Side-chain edits in a minibinder against the bacterial SON protein

An arginine stood out on the bacterial SON protein, a positive charge on a helix beside strands rich in acidic and hydrophobic side chains. This site was the target of a 74-residue minibinder that met it with two helices. Every structure and every shift in binding we will consider came from computation, not from measurement.

The target sequence: MFTECREHLIEKLKGAGIRSKPYTSMKKLRASQEAHIGAVLFEEETFDRSGAKKLYSDQTGAQHKRRKVFSRETTFSVIIGDPDPKKTEEFFEAFLRALDKGIYIDGNYTPIEVVEAEWVDEDDSILKARVAVNVKVKFMGGVYKDTDFAKLTDVEVESVIKGKETQDGE

The starting binder: GLSKKERKRKIRIFKMLIVFHYEAQQKIDALVKRTIRENGGLMSKEERRALKRRVRAKYMAQARAALRAFMASQ

Modelled complex:
């Protein structure tokens, strides 16, 4: 989940026109000699217990229940910066337009939320401009466990065969 | 136009602004989370936003003062 979420944001930054390789650490961002900045920095993950279950079929046709054992929310800071504030705004808007409503991770739909955006110091008299934005992006995923229906399917098939006269699911 | 030296100085200032703002946001978010936790984790969205604005205003004023002092020493 973590890697897929981060790579998705990197892909969307590149698609928005961020030419330099987006940084994944503040150490590399500080060391960079580039004025044109894209970064995807991990903020936090939070986990809460969940009991939600879903059905899916595997390649053999056997059905499985997939229980979300935890809800897993993964948050990143996406930094977009250019010394030209007009370009920063253009890149930011292009990034937002390119961002999907959600992605699939291991077959699970993972919604994406833009939590907030904080502009770098628009009343800062040093530069007198909005030169960067920090966008918080949250992925609302989970930790999943499959239940083996193969044992239950065998029982259900035997029950259906023996009770054909009163079925609800043949 | 700006000289080559002046452009390099502006780029250095630009990057330091980004770094200072990001680090300040990290500290603000940590303090807000601690405050919510100390209040039993029960705050409305509006209450959380108001807390964040208040904490941000105080902390960013200090961060800007530190940034100006850093720039003056360059």
């Amino acid at each position: 989940m973590f890697t897929e979420c981060r790579e998705h944001l990197i892909e969307k930054l590149k698609g928005a026109g961020i030419r330099s390789k987006p940084y994944t650490s503040m150490k590399k961002l500080r060391a960079s000699q580039e004025a044109h900045i894209g970064a995807v920095l991990f903020e936090e993950e939070t986990f809460d217990r969940s009991g939600a279950k879903k059905l899916y079929s595997d390649q053999t046709g056997a059905q499985h229940k997939r229980r979300k054992v935890f809800s897993r929310e993964t948050t990143f800071s996406v930094i977009i910066g250019d010394p030209d504030p007009k370009k920063t705004e253009e890149f930011f808007e292009a990034f937002l337009r390119a961002l999907d409503k959600g992605i699939y991770i291991d077959g699970n739909y993972t919604p994406i939320e833009v939590v907030e955006a904080e502009w770098v110091d628009e009343d800062d008299s040093i530069l007198k401009a909005r030169v960067a934005v920090n966008v918080k992006v949250k992925f609302m995923g989970g930790v999943y466990k499959d239940t083996d229906f193969a044992k239950l399917t065998d029982v259900e098939v035997e029950s259906v065969i023996k009770g054909k006269e009163t079925q609800d699911g043949e | 136009g700006l000289s080559k030296k002046e452009r390099k100085r502006k780029i250095r200032i630009f990057k330091m602004l980004i770094v200072f703002h990001y680090e300040a946001q990290q500290k603000i978010d940590a303090l807000v989370k601690r405050t919510i936790r100390e209040n039993g984790g029960l705050m409305s969205k509006e209450e959380r936003r108001a807390l964040k604005r208040r904490v941000r205003a105080k902390y960013m004023a200090q961060a800007r003062a530190a940034l100006r002092a850093f720039m003056a020493s360059q």

Design 1. We begin with K52R on the binder's second helix, where the lysine formed a salt bridge with target E116 and lay near the like charge of target K136. Predicted affinity stayed about level, and the starting design was retained. Arginine had the same neighbors, so it probably offered much the same balance of attraction and repulsion.

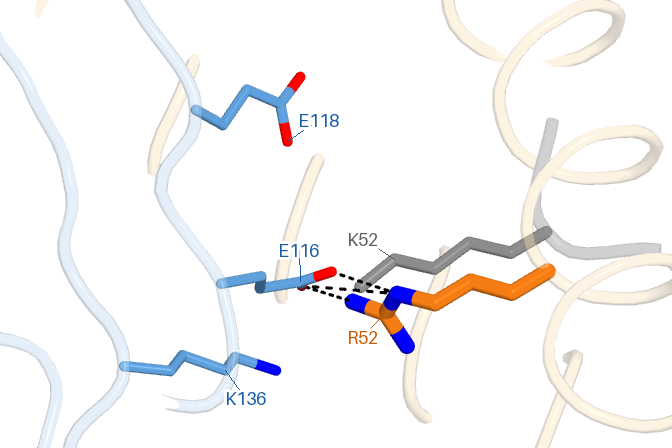
The K52R edit, with the old side chain in gray, the new one in orange, and target residues E116, E118 and K136 in blue. These views use one predicted model apiece and draw its polar contacts as dashes; the text counts only contacts that most of the models share.

Design 2. On the first helix, Y22Q replaced a tyrosine that rested against target M26, L41 and I79 and hydrogen-bonded to target E43. The design ranked lower and was set aside. Its pose was too uncertain for contacts to be read, but glutamine presumably could not cover that hydrophobic patch as the ring had.

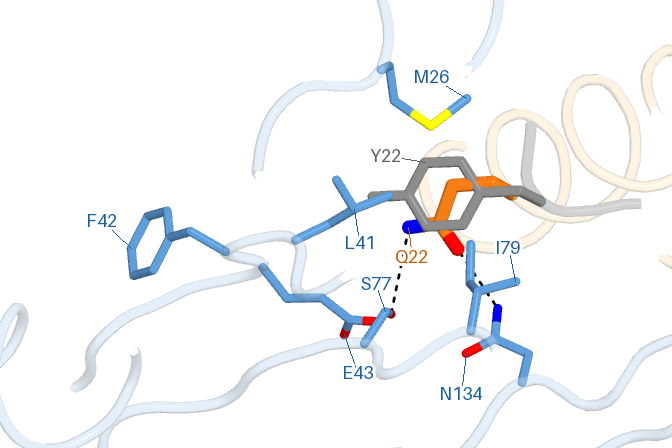
The Y22Q edit among target residues M26, L41, E43 and I79.

Design 3. L67H changed a second-helix leucine that leaned on target I126. Predicted affinity increased, and this became the best design so far. The histidine had no consistent partner on the target in this model, so the contacts left the gain unexplained.

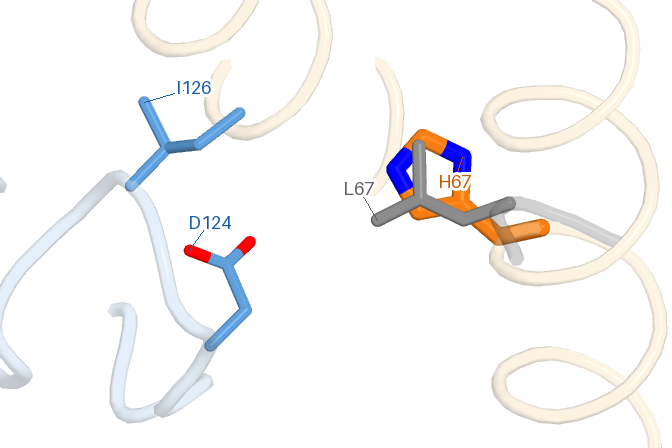
The L67H edit with target residues D124 and I126.

Design 4. F14N altered a first-helix phenylalanine nestled among target A35, I37, G81, D82, P83, L127 and V131. The ranking hardly moved, and the edit was not kept. Asparagine touched only target V131, while binder I18 also reached V131 and binder R64 lost its salt bridge to target D121. The ring apparently contributed less than its broad footprint suggested.

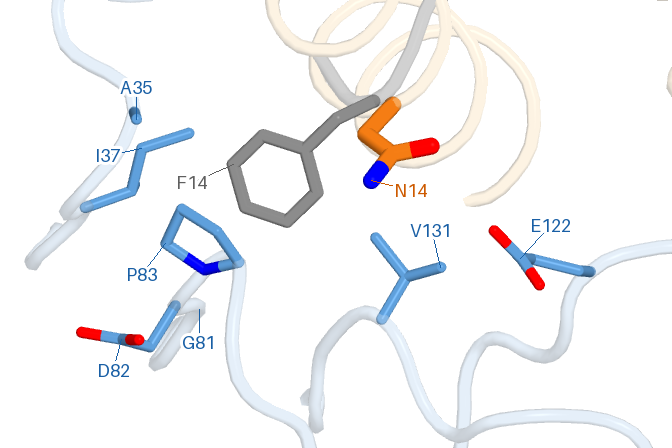
The F14N edit with target residues A35, I37, P83 and V131.

Design 5. Farther along that helix, H21K exchanged a histidine lying against target V120. The result was a large predicted loss, so histidine stayed. Lysine still touched V120, and even added salt bridges to target D121 and D123 and a hydrogen bond to the D121 backbone, although binder F14 left target I37. Perhaps stripping water from the charged group cost more than those pairings repaid.

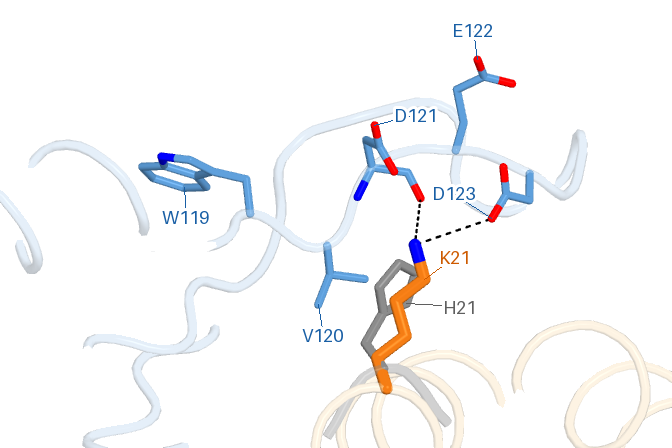
The H21K edit beside target residues V120, D121 and D123.

Design 6. R56H replaced a second-helix arginine that lay along target E118 and formed a salt bridge with it. The edit was predicted to improve binding and joined L67H in the best design so far. Histidine stayed against E118, now with a hydrogen bond. Elsewhere, binder I18 took over from F14 at target I37, binder K52 no longer sat close to target K136, and binder R64 lost its bridge to target D121. A compact polar side chain may have fitted better, or the eased repulsion between the lysines may have helped.

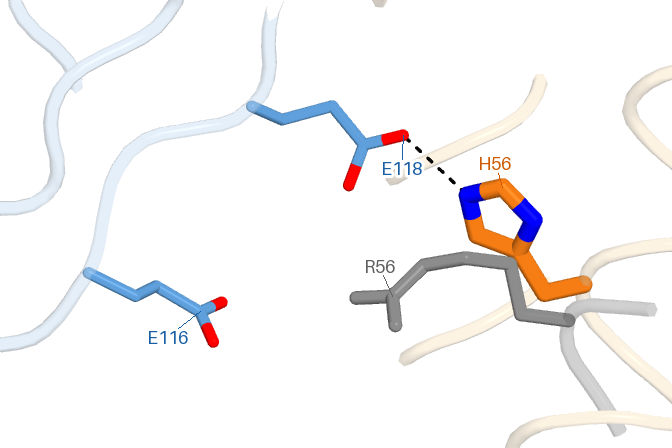
The R56H edit with target residues E116 and E118.

Design 7. With H21F we return to the binder histidine on target V120. Predicted affinity was essentially unchanged, and the edit was left behind. Phenylalanine held the same contact, and binder Q25 gained a hydrogen bond to target N134, while binder I18 and Y22 lost some packing. Taken with the lysine result, this suggested that an uncharged ring suited the spot.

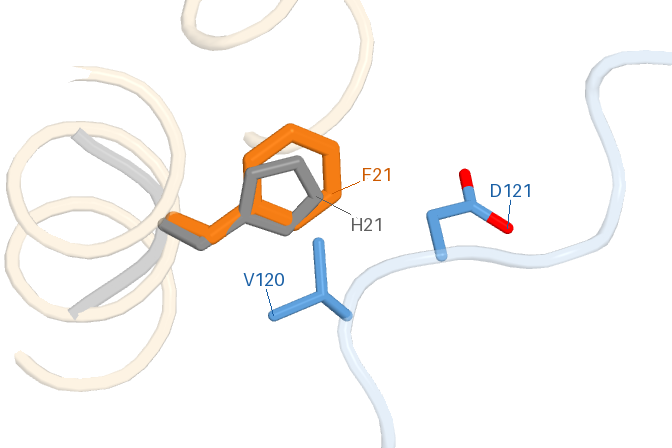
The H21F edit beside target residues V120 and D121.

Design 8. R64K shortened a second-helix arginine that by then rested on target D123 in a salt bridge. The design ranked about the same, so arginine remained. Lysine only grazed D123, which implied that this bridge was worth little, as is common for ion pairs exposed to water.

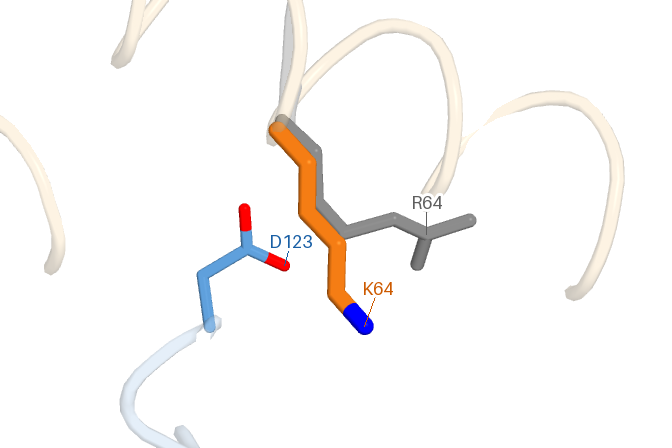
The R64K edit with target residue D123.

Design 9. K52I put a branched hydrocarbon in place of the binder lysine paired with target E116. Predicted affinity decreased, and the edit was dropped. Isoleucine made no lasting target contact, and binder I18 came away from target I37. Since arginine had served as well as lysine, a long, positively charged side chain was probably preferred near this acidic strand.

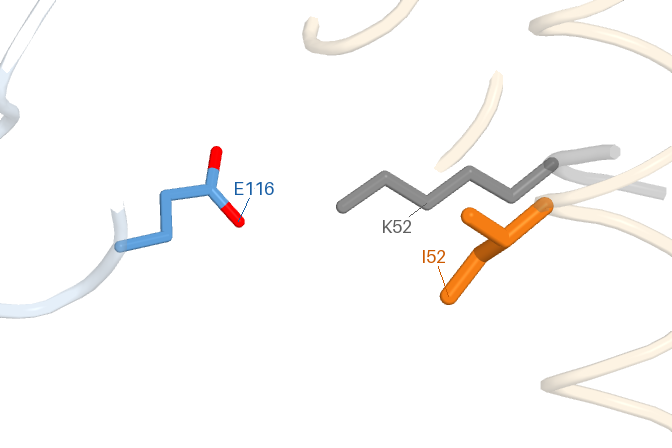
The K52I edit with target residue E116.

Design 10. Back on the first helix, K15H replaced a lysine that lay against target R30 and hydrogen-bonded to the target backbone at R30 and S32. There was no clear predicted gain or loss, and lysine stayed. Histidine bonded to the backbone of target S32 and E34 and touched target S32, Q33 and I37, while binder I11 and Y22 gave up some packing. It seemed a roughly even trade.

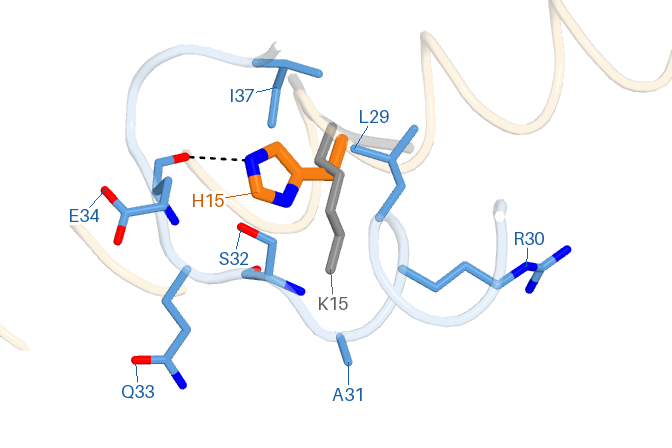
The K15H edit among target residues R30, S32, Q33, E34 and I37.

Design 11. K15I changed that same lysine, with its backbone hydrogen bonds to target R30 and S32. This design ranked higher and became the best design so far. Isoleucine settled against target R30, S32 and I37, binder I11 shifted from target A35 to E34, and binder Y22 reached target S77. Histidine had also touched I37, so the advantage more likely came from a snug, wholly nonpolar fit than from that contact alone.

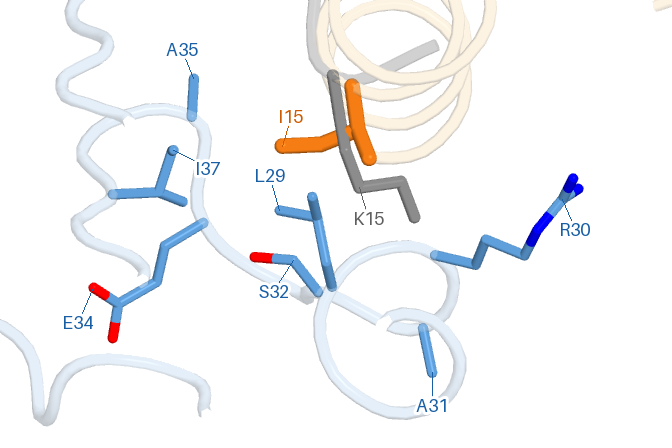
The K15I edit among target residues R30, S32, A35 and I37.

Design 12. One helical turn away, V19R replaced a valine tucked against M26, L29 and R30 of the target's helix. Predicted affinity decreased sharply, and valine was retained. No reliable pose emerged. A long, positive side chain plausibly crowded this small hydrophobic space and was repelled by target R30.

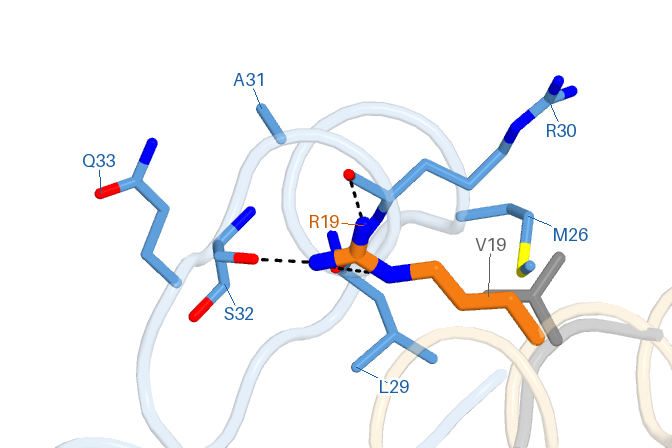
The V19R edit with target residues M26, L29 and R30.

Design 13. M60R changed a second-helix methionine that just brushed target E118. The edit was predicted to impair binding severely and was discarded. Arginine made only glancing contact with target D123, but other contacts shifted. Binder H56 lost its hydrogen bond to target E118, binder F14 and I18 left target P83 and I37, respectively, and binder D29 neared the like charge of target E43. Although binder H21 gained contacts, the arginine may have disturbed how the helices sat on the target.

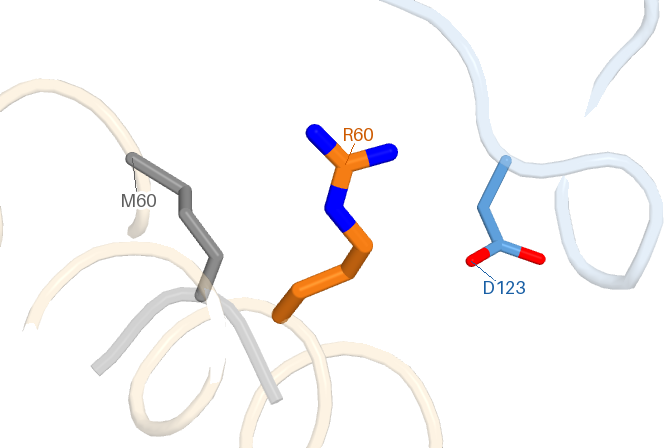
The M60R edit with target residue D123, the old binder superimposed on the new pose.

Design 14. Early in the first helix, K8L replaced a lysine with no regular partner on the target. Predicted binding held about steady, and the edit was not adopted. Leucine skimmed target Q33, binder I11 regained target A35, and binder Y22 lost target S77. The position was probably too peripheral for a hydrophobic side chain to add much.

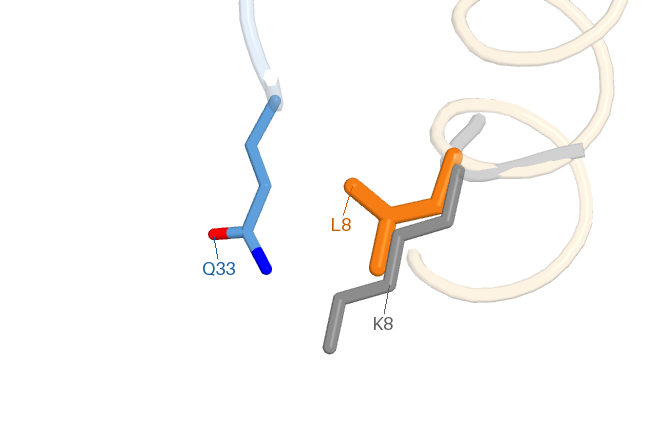
The K8L edit with target residue Q33.

Design 15. L31E placed a negative charge at a first-helix position that had no persistent contact with the target. It ranked alongside the best design so far, which stayed in place. Glutamate did not engage the target either. Binder K52 lost its salt bridge to target E116 without evident cost, a reason to doubt that this bridge alone explained the K52I result.

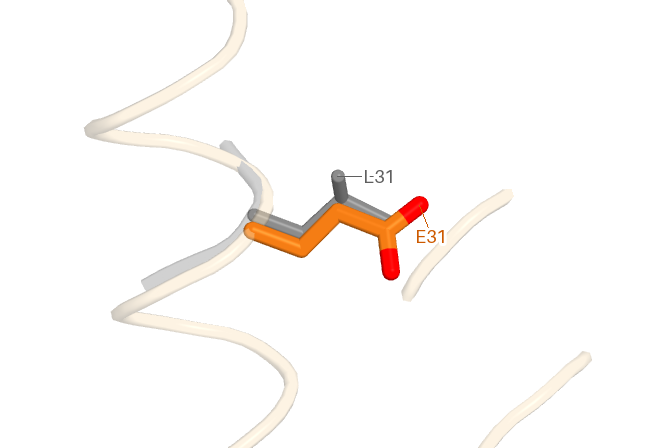
The L31E edit, with no target residue near enough to be drawn.

Design 16. N39A trimmed an asparagine late in the first helix, also without a stable target contact. Predicted affinity changed little, and the edit was not carried forward. Alanine likewise found no partner, which probably explained the tolerance. Elsewhere, binder L17 met target E122 and binder H67 lost a hydrogen bond to target D123.

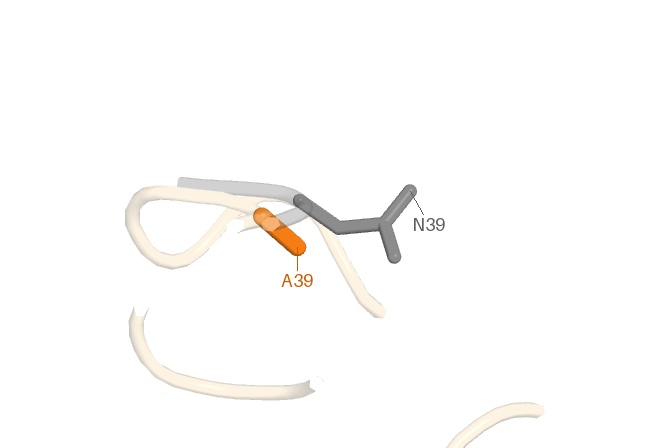
The N39A edit, with no target residue within drawing distance.

The overall best was design 11, which combined L67H, R56H and K15I. It ranked far higher than the start, and its interface was predicted with confidence.

Its sequence: GLSKKERKRKIRIFIMLIVFHYEAQQKIDALVKRTIRENGGLMSKEERRALKRRVHAKYMAQARAAHRAFMASQ

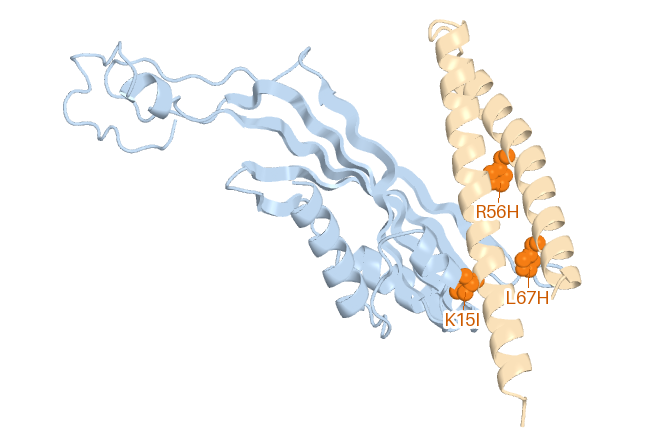
The whole final complex, with the target in pale blue, the binder in pale orange, and the side chains from K15I, R56H and L67H as orange spheres.

So what did this target want from a binder? On the first helix, the predictions favored a hydrophobic center: isoleucine at 15 against target R30, S32 and I37, a small nonpolar valine at 19 against the target's helix, and tyrosine at 22 covering target M26, L41 and I79 while hydrogen-bonding to E43. At binder position 21 they accepted either histidine or phenylalanine over target V120. The ring of binder F14, for all its contacts, could be exchanged for asparagine at little predicted cost.

On the second helix, the predictions favored polar side chains facing the target's acidic residues: lysine or arginine at 52 near E116, and histidine at 56 on E118. They also preferred histidine to leucine at 67, although its hydrogen bond to target D123 appeared in only some models.

They disfavored glutamine at binder position 22, isoleucine at 52 and, most strongly, the positive side chains tried at 19, 21 and 60. Even on this acidic surface, added positive charge and new salt bridges were no guarantee of higher predicted affinity.